Designing a Minibinder Against a Virion Structural Protein

The binder covers a sheet of strands on its target, a virion structural protein, together with an adjoining loop. Hydrophobic side chains lie across this surface among polar and charged ones.

Target sequence: MANTFKIKSNDAMPTSAGTFQTLYTVQASTTTVVLGLILCNVHSSAVTASVKMSSNTVDTETNVDTLVVKDVSIPAGSSLEVLSGSKLVLQTTDLLKIDCSVSAKIDATLSIMEIT

The 80-residue minibinder meets it mainly through helices 4 and 5.

Starting sequence: SPQAEKELREILNSKEAKDLEKEFGPEVREVLEEAFEALGGDVEAVGVLLQMLVAHAKAGPQAMPNFIKNVREVLQEMMQ

All structures and outcomes here come from a structural model, so they are plausible predictions that no measurement has confirmed. Each design makes one replacement in the template, meaning the best design so far.

1. Problem: Binder V48, in helix 4, rests against target F5. What does the extra carbon of V48I do? Solution: It is predicted to be harmless but no help, and the template stays. Isoleucine meets the same ring, apparently adding nothing useful.

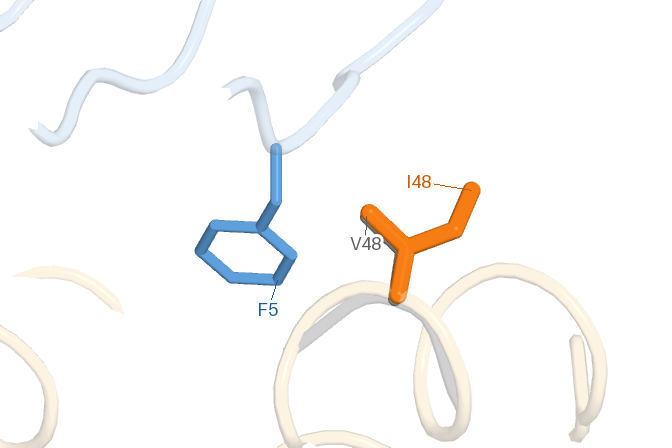
V48I beside target F5, with the old side chain gray, the new one orange and the target blue. These views use one predicted model apiece and draw its polar contacts as dashes; the description keeps to bonds found in a majority of the models.

2. Problem: Binder M78, in helix 5, touches target N3 and M113. How does the shorter, polar M78N fare? Solution: It is level with the template by the score and is not kept. Asparagine touches target I115 instead, and gains and losses elsewhere may cancel.

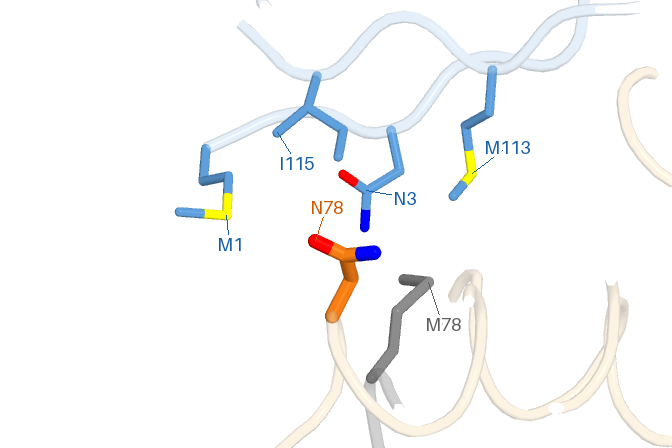
M78N with target N3, M113 and I115.

3. Problem: Binder M52, in helix 4, lies among target F5, I7, L35 and S111. What follows from M52F? Solution: The design is a far poorer predicted binder. It has no reliable placement on the target, so its contacts cannot be read. Perhaps a rigid ring is too large for this space.

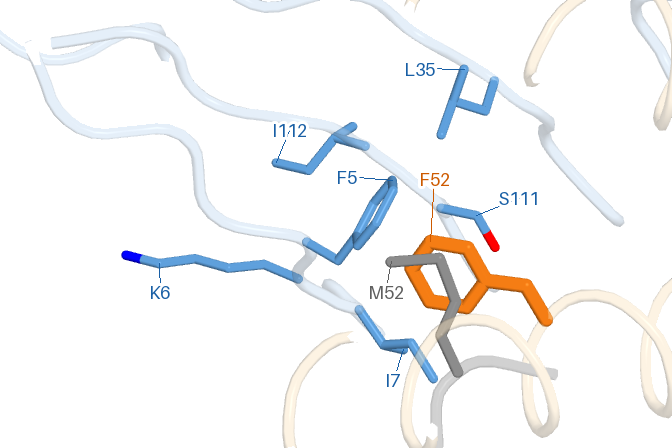
M52F among target F5, I7, L35 and S111.

4. Problem: Binder G60, in a loop, only grazes target I38. What happens when G60D gives it an acidic side chain? Solution: This design is far superior by the score and becomes the template. Aspartate contacts target E81 and hydrogen-bonds to its backbone, although bonds to target S79 and L35 are lost elsewhere. A short polar side chain probably reaches surface that glycine cannot.

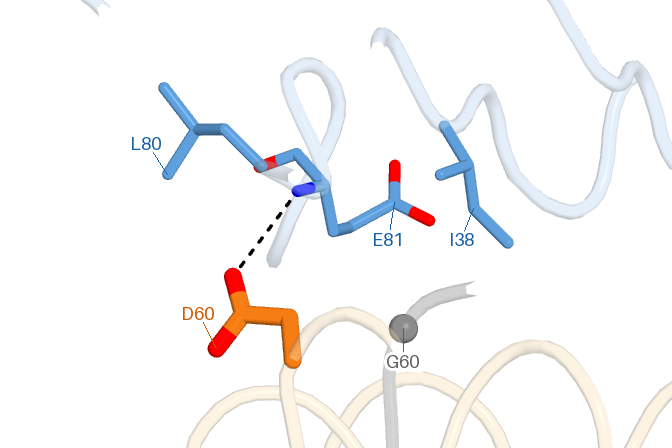
G60D near target I38, L80 and E81.

5. Problem: Binder V48 offers target F5 a purely hydrophobic contact. What does an amide do here, in V48Q? Solution: The replacement is computed to be favorable and is carried forward. Glutamine keeps the contact and hydrogen-bonds to the backbone of target F5, while binder D60 loses its backbone bond to target E81. Neither valine nor isoleucine can make the new bond, which may explain the gain.

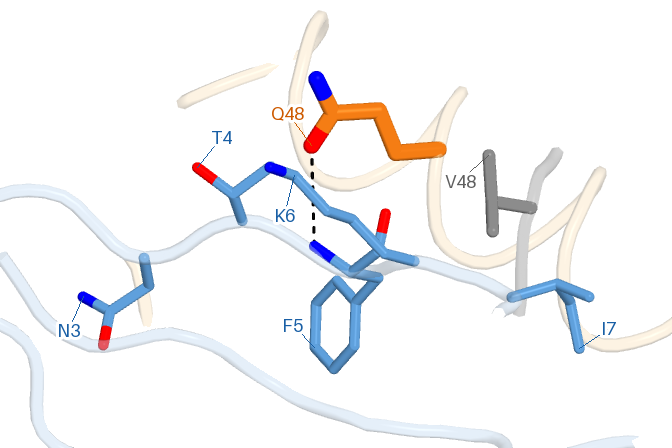
V48Q alongside target residues N3 through I7.

6. Problem: Binder L49, in helix 4, also leans on target F5. How does L49F, pairing ring with ring, turn out? Solution: It gives a poorer predicted binder. The new ring reaches target F5, but binder Q48 stops packing there, suggesting that the neighbors compete for room.

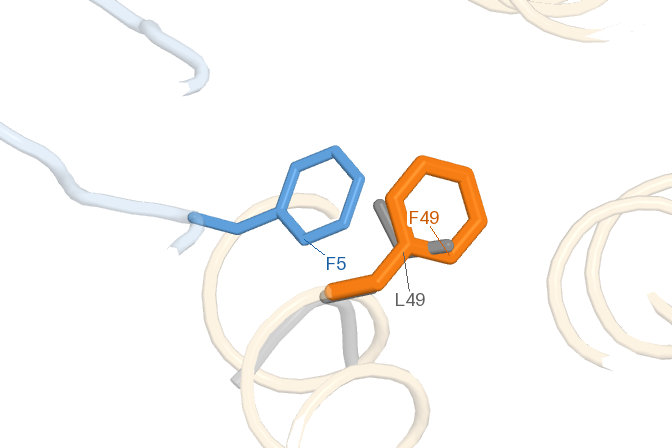
L49F next to target F5.

7. Problem: From helix 3, binder L39 touches target N3 and F5. What is the effect of L39Y? Solution: It is predicted to be very harmful. Tyrosine keeps both contacts and hydrogen-bonds to the backbone of target N3, but binder Q48 loses both its bond and its packing with target F5. The ring likely displaces a more valuable interaction than it supplies.

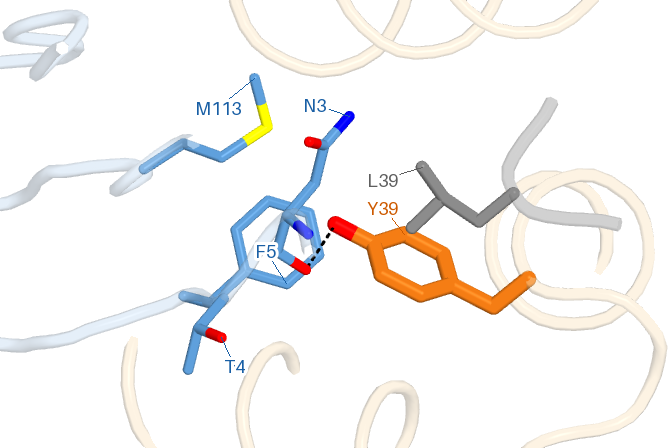
L39Y with target N3, T4 and F5.

8. Problem: In the present template, binder M78 sits against target M113. Does a branched side chain, M78L, matter? Solution: The change is computed to be neutral, and methionine stays. Leucine makes the same contact. Given the similar result with asparagine, this position seems undemanding.

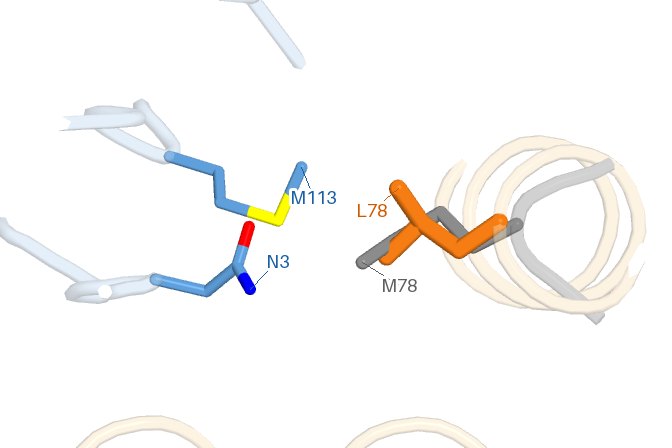
M78L near target N3 and M113.

9. Problem: Binder E73, in helix 5, forms a salt bridge with target K87. What comes of removing its charge with E73S? Solution: The design is neither better nor poorer as a predicted binder, so the template stands. Serine hydrogen-bonds to target K87 and binder E77 takes over the salt bridge, which may compensate.

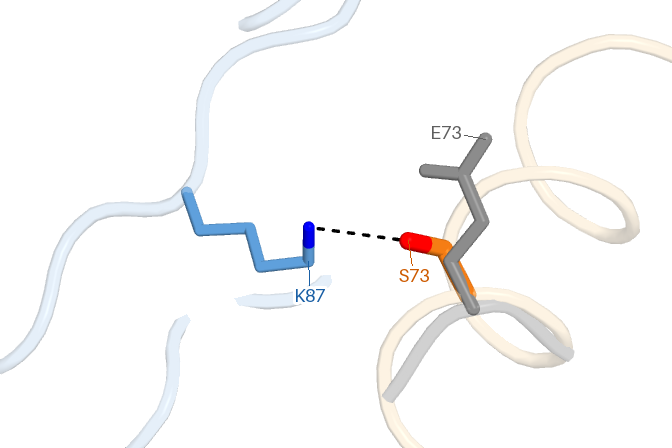
E73S beside target K87.

10. Problem: Binder H56, in helix 4, covers target G36 and I38 and hydrogen-bonds to target E81 and S111. How does H56R compare? Solution: It is inferior by the score. Arginine forms a salt bridge with target E81 and retains target I38 and S111, but neither it nor binder F67 now touches target G36. Binder A59 and D60 also lose contacts, so the longer side chain probably disturbs the surrounding fit.

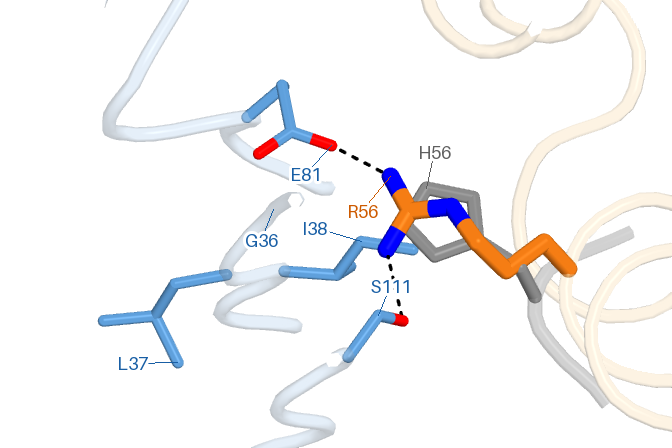
H56R among target G36, I38, E81 and S111.

11. Problem: Binder M52 spans target F5, I7, L35 and S111. What if M52V shortens it? Solution: The result is a better predicted binder and the new template. Valine touches target F5, K6 and I7, giving up L35 and S111, and binder N66 replaces H56 in bonding to target E81. Together with the phenylalanine result, this suggests that a compact side chain seats the helix better.

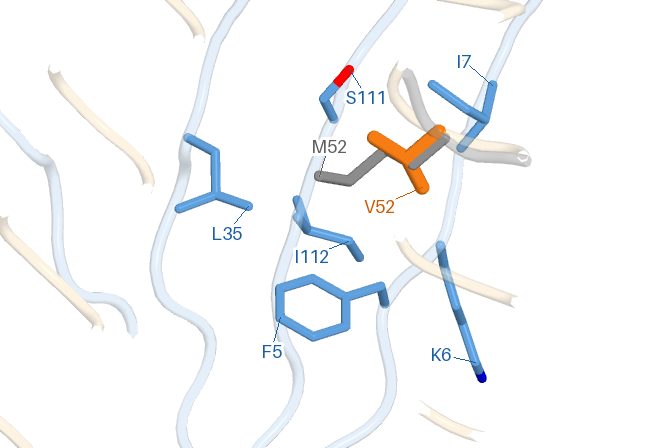
M52V with target F5, K6, I7, L35 and S111.

12. Problem: Binder F67, in helix 5, lies over target L35, G36 and S111. What does F67Q do? Solution: The replacement is computed to be unfavorable. Of those partners, glutamine keeps only L35. Because target G36 has no side chain, it probably leaves a hollow that a flat ring fills better.

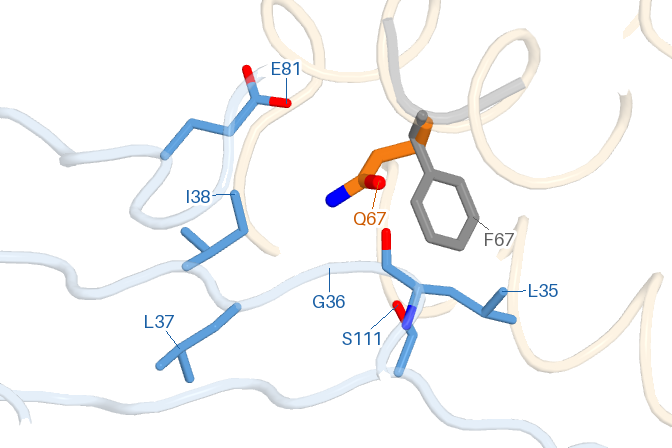
F67Q with target L35, G36 and S111.

13. Problem: Binder E73 both lies against target K87 and pairs with its charge. How does E73W fare? Solution: It is predicted to be harmful. Tryptophan keeps the contact without the salt bridge. Since uncharged serine is tolerated, the cause may be bulk, or the lysine being left without a polar partner here.

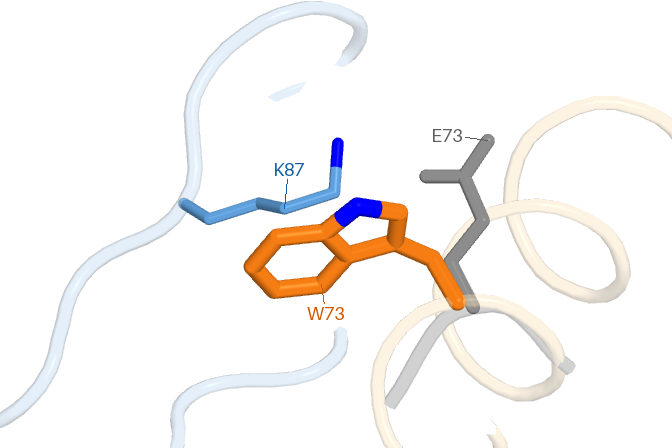
E73W next to target K87.

14. Problem: The binder's own K6, in helix 1, has no lasting contact with the target. What does K6R change? Solution: The design is about equal by the score and is not adopted. Arginine also makes no steady contact and preserves the charge, which presumably explains the tie.

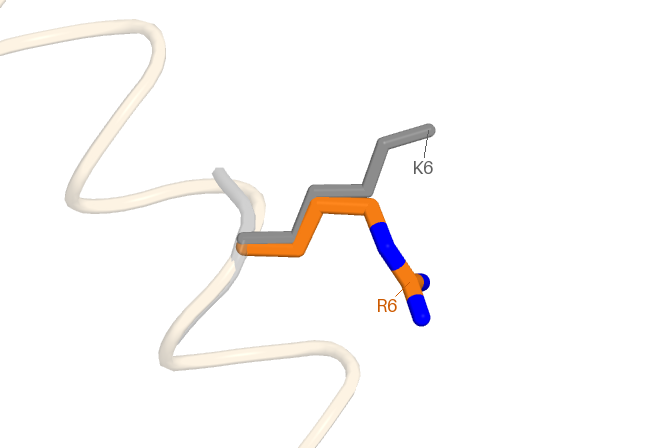
Binder replacement K6R, with no target residue near enough to draw.

15. Problem: Binder A45, in helix 4, just brushes target N3 and F5. What happens when A45L enlarges it? Solution: A poorer predicted binder results. Leucine settles against target N3, while binder V74 loses target V33. A shift of the binder is possible, but the contacts give no clear explanation.

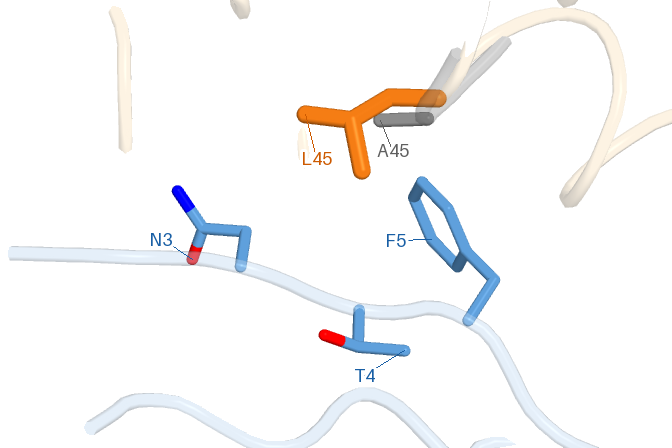
A45L near target N3, T4 and F5.

16. Problem: The ring of binder F67 contacts target L35, G36 and S111. What does the added hydroxyl of F67Y do? Solution: It is computed to be strongly unfavorable. Tyrosine retains only target G36, and binder N66 loses its bond to target E81. The site appears too snug and nonpolar for a hydroxyl, consistent with polar glutamine also faring poorly.

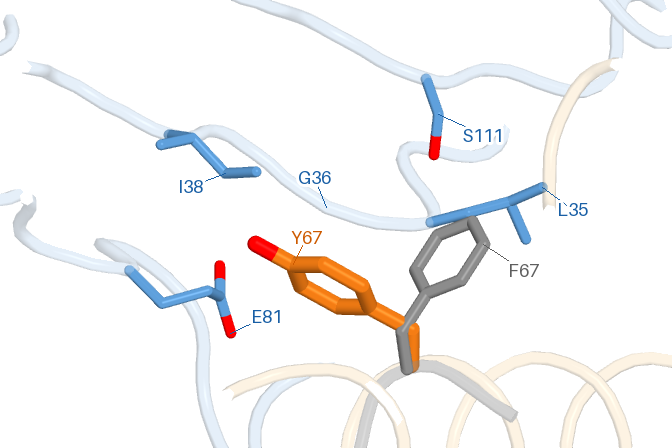
F67Y among target L35, G36, E81 and S111.

17. Problem: Binder E73 reaches target K87 for both packing and a salt bridge. What about E73D, equally charged but shorter? Solution: It is predicted to be harmless, though without benefit, and glutamate stays. Aspartate scarcely reaches the lysine, suggesting that this salt bridge contributes little.

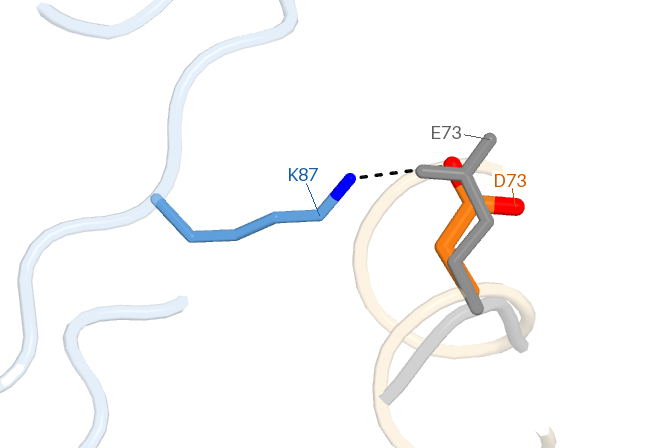
E73D beside target K87.

18. Problem: Binder A63, in helix 5, abuts target E81. How does the polar replacement A63N compare? Solution: By the score, it is inferior. Asparagine touches and hydrogen-bonds to target E81, but binder N66 loses its own bond there and binder H56 leaves target G36. The design seems to swap one bond for another at a cost in packing.

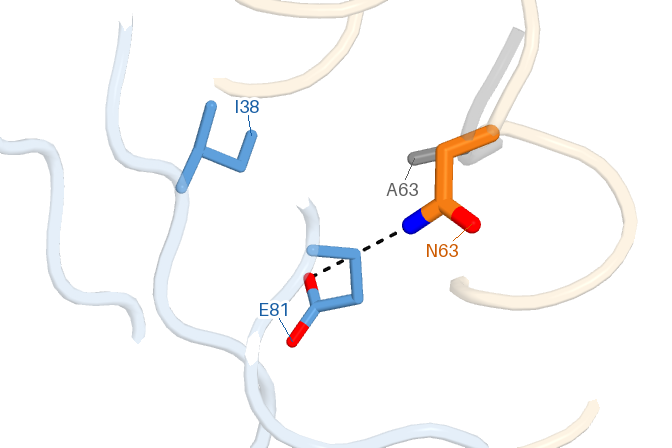
A63N with target I38 and E81.

The best design overall is design 11, which carries G60D, V48Q and M52V. It is a far better predicted binder than the start, and its interface is modelled with confidence.

Final sequence: SPQAEKELREILNSKEAKDLEKEFGPEVREVLEEAFEALGGDVEAVGQLLQVLVAHAKADPQAMPNFIKNVREVLQEMMQ

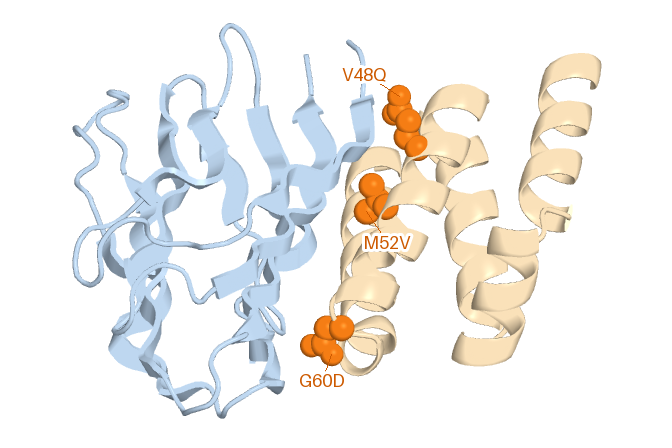
The final complex, with the target pale blue, the binder pale orange and the side chains that differ from the start as orange spheres.

What does this target want from a binder? Along the target strand bearing F5 and I7, the predictions favor a glutamine at binder position 48 that bonds to the backbone, a compact valine at 52, and leucines over aromatic rings at 39 and 49. Over target L35, G36, I38 and S111, they favor keeping binder H56 and F67. In the binder's loop they strongly prefer aspartate to glycine at 60, where it finally rests against target I38 and S79.

Binder positions 73 and 78 are more forgiving: the first accepts serine or either acid, though not tryptophan, and the second accepts leucine or asparagine. The predictions argue against the larger side chains tried at binder positions 39, 45, 49, 52, 56 and 63, against polar groups at 67, and against a new hydrogen bond or salt bridge that costs the neighbors their fit.